Side-chain changes in a nanobody against a DIX domain

The target was the DIX domain of a bilaterian protein, a small fold known for head-to-tail self-assembly. Its site was a patch of beta strands and neighbouring loops, mixing aromatic, aliphatic and charged side chains.

Target sequence: MGSETEVTYFFCGEEIPYRRRMKTHSLTLGHFKEQLRKKGHYRYYFKRASDEFQCGAVFEEVLDDSSVLPRYQGKILGKVERMD

Starting nanobody, a 125-residue VHH: QVQLVESGGGSVQAGGSLRLSCAASGTLSSYYAVGWFRQAPGKEREGVAALIVRNGKTYYADSVKGRFTVSLDNAKNTVYLQMNSLKPEDTALYYCAAWRGFPDSNEIVVGNRYWGQGTQVTVSA

Computed backbone of the complex, before any changes:
Amino acid sequence: MGSETEVTYFFCGEEIPYRRRMKTHSLTLGHFKEQLRKKGHYRYYFKRASDEFQCGAVFEEVLDDSSVLPRYQGKILGKVERMD
Amino acid sequence: QVQLVESGGGSVQAGGSLRLSCAASGTLSSYYAVGWFRQAPGKEREGVAALIVRNGKTYYADSVKGRFTVSLDNAKNTVYLQMNSLKPEDTALYYCAAWRGFPDSNEIVVGNRYWGQGTQVTVSA
């Protein structure tokens, strides 16, 4: 049984998501960024469950490369915002 | 980088009202959202209300829905929290926040937050 984790993500402003499978059970932001190999400055947001503000879920910015990416209903769902 | 200063806190009896203000030194229209959080002694900071700057959509914690109203005055660069029908459980240090995010999301985005120093609200029975 693989420790593979699938990430589904959009670049903000794009309609078609990207999907990547990564061989780690504790996928961090650093792992994600390394696999993307995208040039430029980006902000990274991932969906998590939340009882804040009656939302049920939020997209939370992850800043630290060592942070394990949050999951929503077992999946890693991301949005990537280009800053430059 | 925005600096935020809260005011309007104080002591009030249950059933009373208070209006909190949060003056910003930077232009709030460049941020995704503004909002209010609170922290009671011995508890974690919790979200109270948020307003998405671009479209004015508001969000509230269940415990305050129907009683509190968040608003933004762009001309005064000021965020307000109108608190009505206050309960002792609303006693807390209230913080204003502003944070970045991405536009056109149907879900609230919680980016890195810039915080004020807080203003105390005390509601006596």
């Amino acid at each position: 049984m693989g420790s593979e984790t699938e990430v589904t993500y959009f670049f903000c402003g794009e309609e078609i998501p990207y999907r990547r499978r990564m061989k780690t059970h504790s996928l961090t932001l650093g792992h994600f960024k390394e696999q993307l190999r995208k040039k430029g400055h980006y902000r990274y947001y991932f969906k998590r469950a939340s009882d804040e503000f009656q939302c049920g879920a939020v997209f939370e910015e992850v800043l630290d490369d060592s942070s394990v990416l949050p999951r929503y209903q077992g999946k890693i769902l991301g949005k990537v915002e280009r800053m430059d | 980088q925005v600096q935020l200063v809260e005011s309007g806190g104080g002591s009030v009896q249950a059933g009373g009202s208070l209006r909190l203000s949060c003056a910003a030194s930077g232009t709030l229209s460049s941020y995704y959202a503004v909002g209010w959080f609170r922290q009671a002694p011995g508890k974690e900071r919790e979200g109270v209300a948020a307003l998405i700057v671009r479209n004015g959509k508001t969000y509230y914690a269940d415990s305050v829905k129907g009683r509190f109203t968040v608003s933004l005055d762009n001309a005064k660069n000021t965020v307000y929290l109108q608190m009505n029908s206050l309960k002792p459980e609303d006693t807390a240090l209230y913080y204003c926040a502003a944070w970045r995010g991405f536009p056109d999301s149907n879900e609230i985005v919680v980016g890195n937050r810039y915080w004020g120093q807080g203003t105390q609200v005390t509601v006596s029975a």

Numbering runs sequentially along each chain and follows no antibody scheme. All structures and outcomes here were computed, with each verdict coming from a predicted interface and none from a bench measurement.

In the starting model, the binder's CDR3 lay along the target strand bearing Phe59 and Glu61, paired with it through backbone hydrogen bonds. The binder's Ala50 and Tyr59, both in CDR2, rested against Phe53 in a target loop. Each mutant was built on the current lead, initially this starting design, and compared with it.

1. With V110N, predicted binding was far weaker. The binder's Val110, in CDR3, had packed against target Val58 while its backbone hydrogen-bonded to Phe59 and Glu61. The mutant could not be placed on the target with confidence. Asparagine is close to valine in size, so the likelier problem was a polar amide facing a hydrocarbon neighbour.

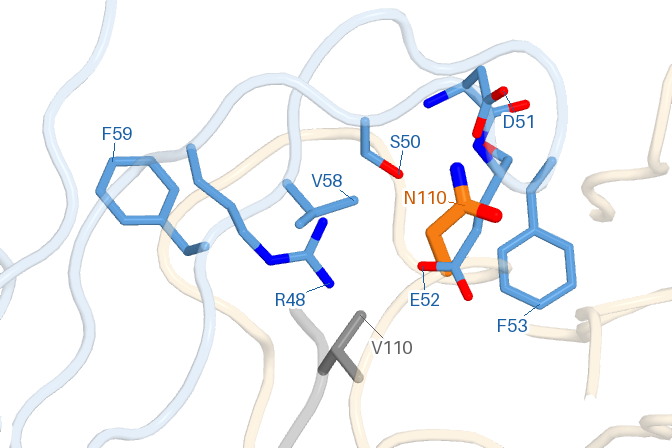
V110N laid onto the earlier design's pose near target Phe53, Val58 and Phe59, with the old side chain gray, the new one orange and target residues blue. In every panel, a dashed line is a polar contact in that particular model; only those that persist from model to model count as bonds in the text.

2. F102L was expected to reduce affinity sharply. The ring of Phe102 in the binder's CDR3 had lain against target Cys12, Tyr45, Phe59 and Lys79, and with leucine no reliable binding mode emerged. Leucine is hydrophobic too, but probably lacked the broad, flat face needed to cover this partly aromatic surface.

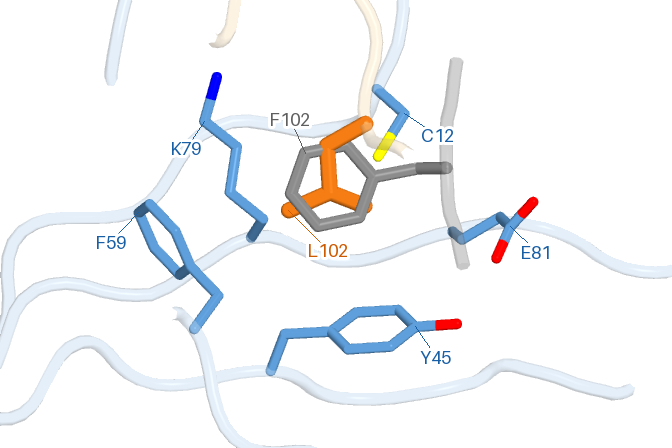
F102L with target Cys12, Tyr45, Phe59, Lys79 and Glu81.

3. R100Y and E107I, made together in CDR3, ranked higher, and this mutant became the current lead. The binder's Arg100 had sat close to the like charge of target Arg43, whereas tyrosine packed against that residue. Glu107 had formed a salt bridge with target Lys47 and touched Phe59; isoleucine gave up the bridge but packed on Lys47, Ala57, Val58 and Phe59. The binder's Phe102 also lost contact with target Cys12. Relief of repulsion and wider nonpolar packing were both plausible benefits, but neither change was tested alone.

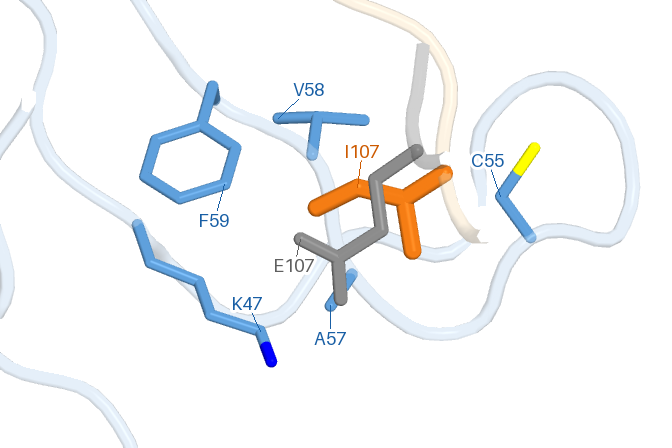
E107I with target Lys47, Cys55, Ala57, Val58 and Phe59.

4. Predicted affinity fell steeply with G111D. Gly111 in the binder's CDR3 had only grazed target Tyr45 and Glu61, yet aspartate left the complex without a dependable model. It may have crowded the paired strands, brought negative charge too near Glu61, or disfavoured a backbone shape that glycine adopts easily.

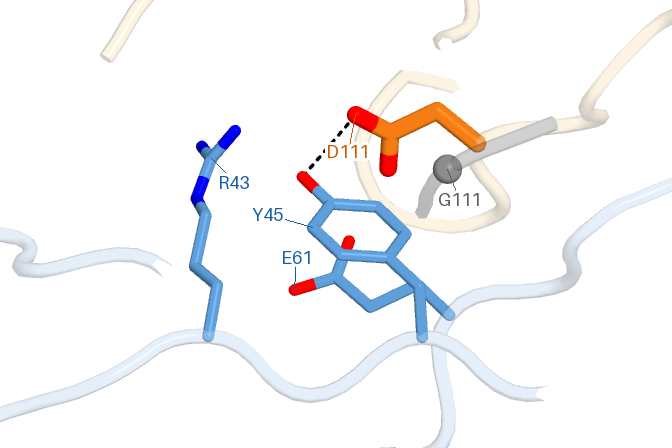
G111D with target Arg43, Tyr45 and Glu61.

5. The G101M mutant ranked far lower. The binder's Gly101, also in CDR3, had made just a glancing contact with target Tyr45, and the methionine version had no well-defined position on the target. So light a contact explained little; perhaps the loop needed glycine's flexibility or small size beside Phe102.

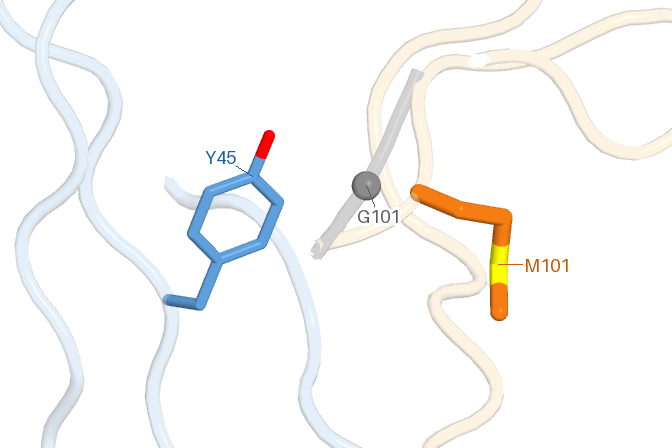
G101M with target Tyr45.

6. Combining Y59H in CDR2 with I108E in CDR3 made predicted binding much weaker. In the current lead, the binder's Tyr59 and Ile108 both packed against target Phe53 and Cys55, with Ile108 also touching Val58 and pairing its backbone with Phe59. The mutant's placement was uncertain. A smaller, more polar ring and a carboxylate both seemed poor partners for this nonpolar cluster, though their effects could not be separated.

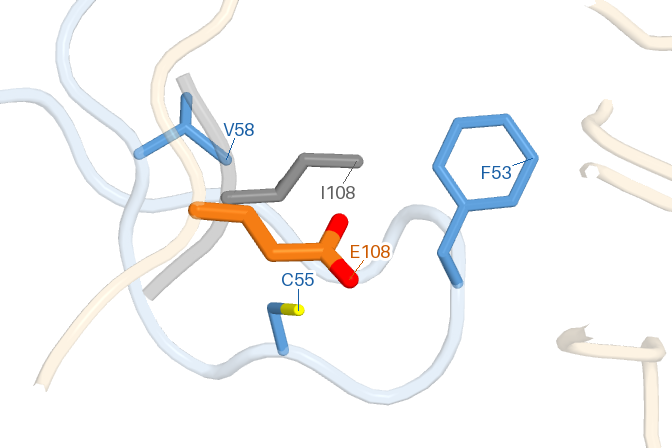
I108E with target Phe53, Cys55 and Val58.

7. For V110K, modelled affinity dropped a long way. The binder's valine had packed on target Val58 and paired with Phe59 and Glu61, but lysine yielded no trustworthy complex. Although target Glu52 and Glu60 were nearby, any attraction to them apparently failed to offset putting a charge at a hydrophobic contact.

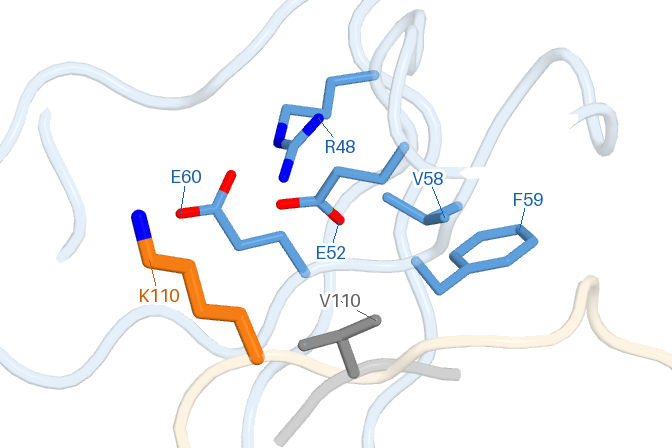
V110K with target Arg48, Glu52, Val58, Phe59 and Glu60.

8. I108L together with V110W was expected to reduce affinity greatly. These two binder positions had flanked target Val58 and supplied the backbone hydrogen bonds to the target strand, and the double mutant could not be docked convincingly. Both replacements were hydrophobic, which pointed to shape. Tryptophan may have been too bulky, or leucine may have fitted Phe53 and Cys55 less well than isoleucine.

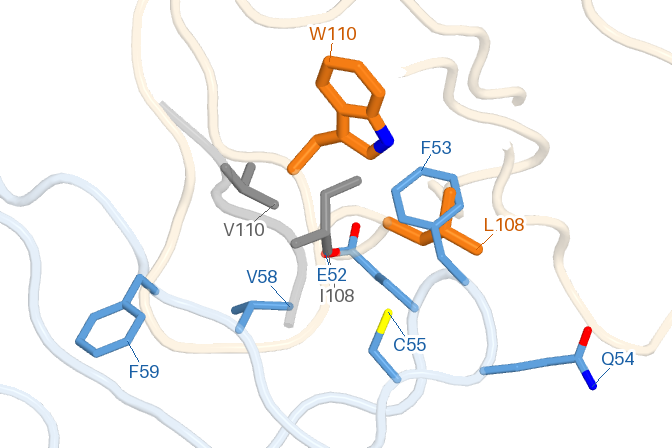
V110W and I108L laid onto the earlier design's pose near target Phe53, Cys55, Val58 and Phe59.

9. Predicted binding was weaker with N112T. Asn112 in the binder's CDR3 had made a backbone hydrogen bond to target Glu61 and packed on Leu63. Threonine kept both and added another hydrogen bond to Glu61, so the contacts did not account for the decline. An extra hydrogen bond need not be a net gain, since polar groups give up water to form it.

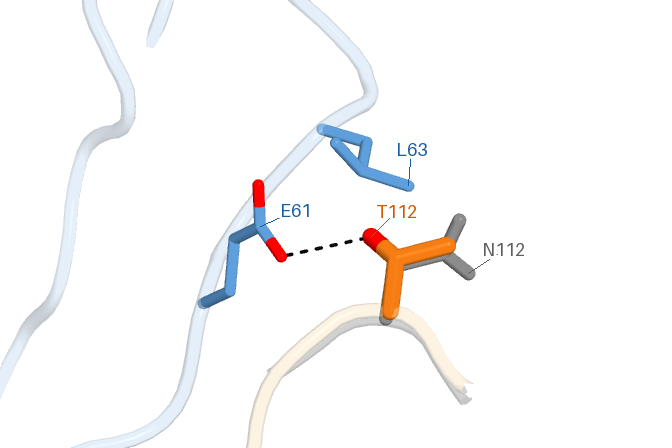
N112T with target Glu61 and Leu63.

10. V110D ranked far below the current lead. Where the binder's valine had rested on target Val58, aspartate gave no credible bound arrangement. Shielding a carboxylate from water is costly, and target Glu52 and Glu60 may have added repulsion. Neutral polar, positive and negative side chains had now all fared badly here, suggesting a need for a nonpolar one.

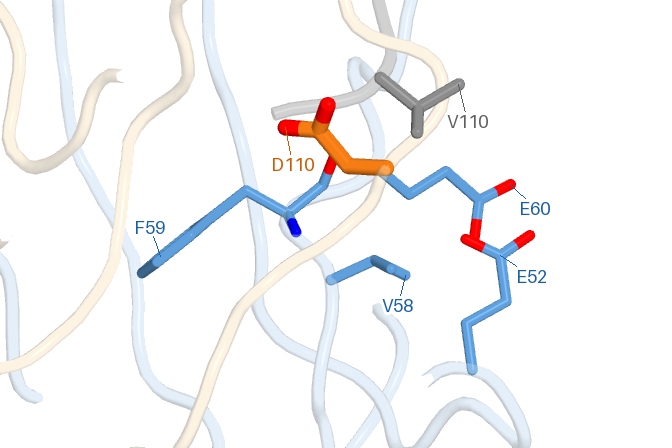
V110D with target Glu52, Val58, Phe59 and Glu60.

11. R113D brought a large fall in predicted affinity. Arg113 in the binder's CDR3 had no persistent contact with the target, yet the mutant's position became unreliable. Direct contacts offered no explanation. The charge reversal might have disturbed the loop's own structure or acted at a distance on acidic target residues.

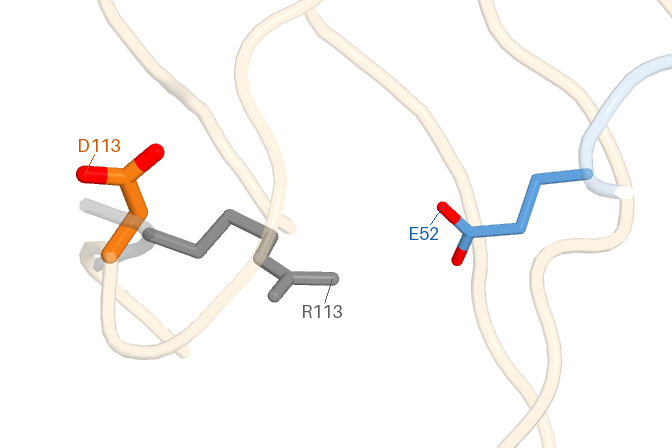
R113D laid onto the earlier design's pose, with target Glu52.

12. F102L, now in the background carrying Tyr100 and Ile107, again gave far weaker predicted binding. Here the binder's Phe102 had packed on target Tyr45, Phe59, Lys79 and Glu81, and leucine once more left the complex unresolved. The same result in two backgrounds strengthened the inference that this surface favoured an aromatic ring.

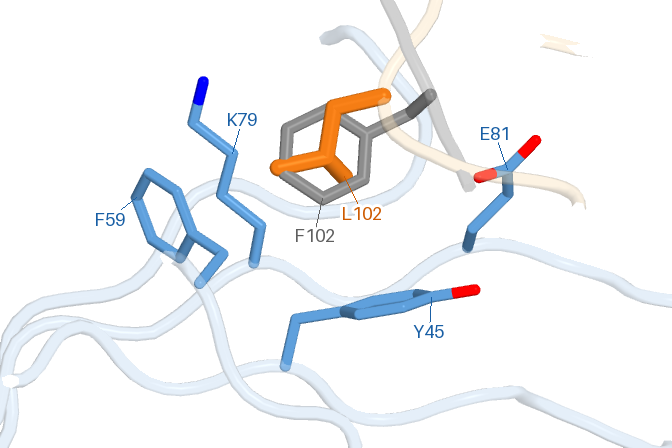
F102L with target Tyr45, Phe59, Lys79 and Glu81.

13. N112E was expected to enhance affinity, and it was carried into the current lead. The binder's glutamate kept the backbone hydrogen bond to target Glu61 and the packing on Leu63, just as asparagine had, so no new contact explained the gain. Longer-range attraction to target Arg43 was one possibility, which neither asparagine nor the short, neutral threonine could offer.

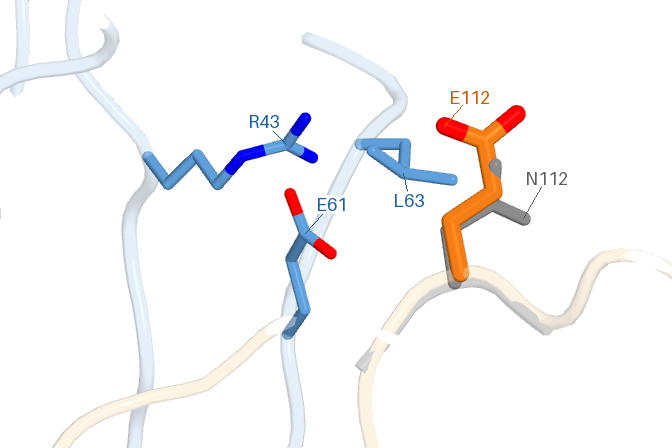
N112E with target Arg43, Glu61 and Leu63.

14. The pair Y59E and F102Q ranked much lower. The binder's Tyr59 had covered target Phe53 and Cys55, while Phe102 had covered Tyr45, Phe59, Lys79 and Glu81. With both rings replaced by flexible polar side chains, no convincing complex remained. Lost packing in either region could have been responsible.

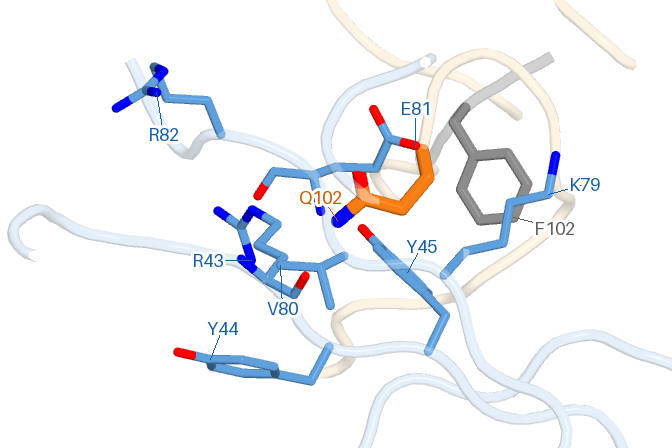
F102Q laid onto the earlier design's pose near target Arg43, Tyr45, Lys79 and Glu81.

15. With G101Y and I108F, predicted affinity fell heavily. The binder's Gly101 had brushed target Tyr45, and Ile108 had packed on Cys55 and Val58 while bonding to the backbone of Phe59. The mutant had no secure placement. Either ring might have overfilled its space, and the earlier result with methionine at 101 suggested that losing the glycine could have been enough.

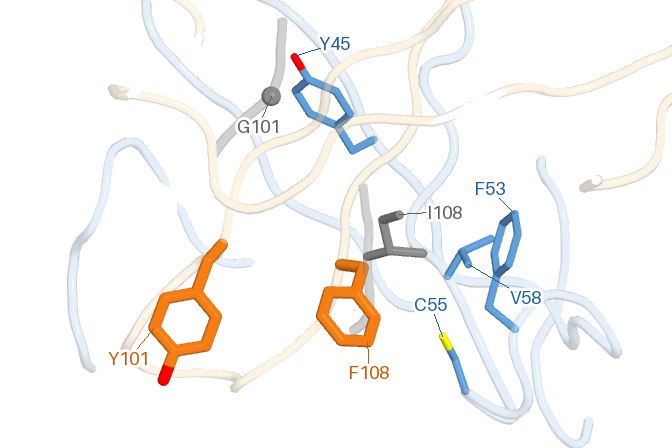
I108F and G101Y with target Tyr45, Phe53, Cys55 and Val58.

16. Y59Q made computed binding far weaker. The binder's tyrosine had lain against target Phe53 and Cys55, and glutamine produced no reliable pose. Unlike the histidine and glutamate substitutions, this change was made alone, showing that the position mattered in its own right. The broad ring probably helped hold CDR2 against the target loop.

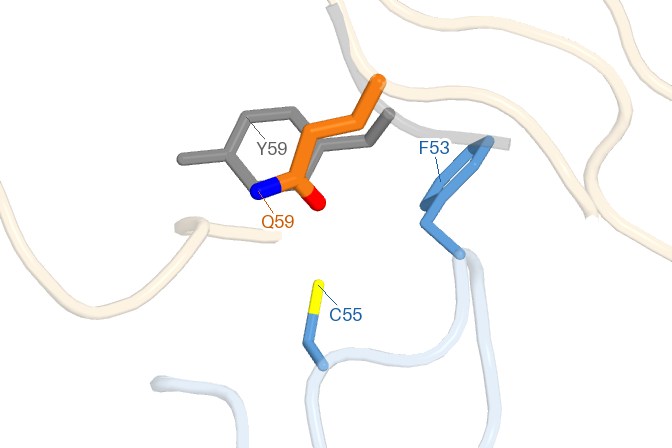
Y59Q with target Phe53 and Cys55.

17. Predicted affinity rose with A50V, which joined the current lead. Like alanine, valine at this CDR2 position packed on target Phe53, and its two extra methyl groups may have filled the space beside the ring more snugly. The gain came even though the binder's Tyr59 lost contact with target Cys55 and its Ile108 with Val58.

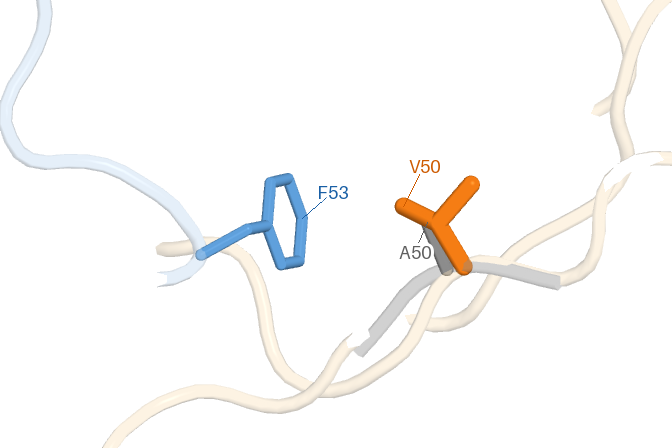
A50V with target Phe53.

18. V110L gave stronger predicted binding and was kept. The binder's leucine preserved valine's packing on target Val58 and its backbone hydrogen bonds to Phe59 and Glu61. Elsewhere, the binder's Val109 gained contact with target Phe59, and Glu112 formed a salt bridge with target Arg43. A slightly longer aliphatic side chain may have reseated CDR3 while keeping the nonpolar character that asparagine, lysine and aspartate lacked.

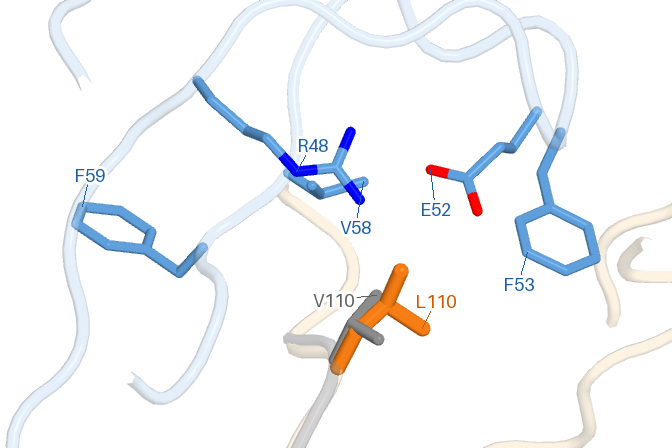
V110L with target Arg48, Glu52, Phe53, Val58 and Phe59.

That mutant was the best design overall, carrying A50V, R100Y, E107I, V110L and N112E. It ranked far higher than the start, and its interface was predicted with confidence.

Final sequence: QVQLVESGGGSVQAGGSLRLSCAASGTLSSYYAVGWFRQAPGKEREGVAVLIVRNGKTYYADSVKGRFTVSLDNAKNTVYLQMNSLKPEDTALYYCAAWYGFPDSNIIVLGERYWGQGTQVTVSA

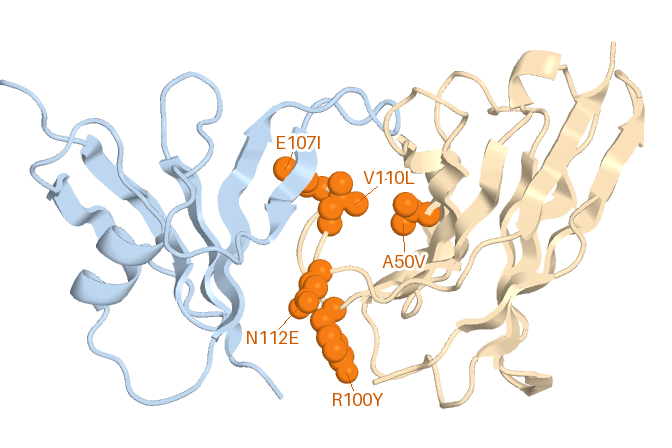
The final complex, with the target pale blue, the binder pale orange and side chains that differ from the start as orange spheres.

Against this target, the predictions favoured a CDR3 that paired its backbone with target Phe59 and Glu61 through binder positions 108 and 110, amid aliphatic side chains. Leucine was best at 110, against target Val58. Isoleucine at 108 met target Phe53 and Cys55, although its replacements were tried only alongside other changes. The binder's Phe102 supplied a ring for target Tyr45, Phe59, Lys79 and Glu81, while Tyr59 and Val50 in CDR2 packed on target Phe53.

Around that core, the models preferred binder Tyr100 against target Arg43 and Ile107 against Lys47, judged as a pair. Glutamate was favoured at binder position 112, where it ultimately bridged to Arg43 despite lying near the like charge of target Glu61. The binder's Asp104 also bridged to target Lys79, but was never varied.

The predictions argued against polar or charged side chains at binder position 110, giving up the rings at 59 and 102, and threonine at 112. They also favoured keeping Gly101, Gly111 and Arg113, where the replacements tried were costly even though these residues made little or no contact with the target.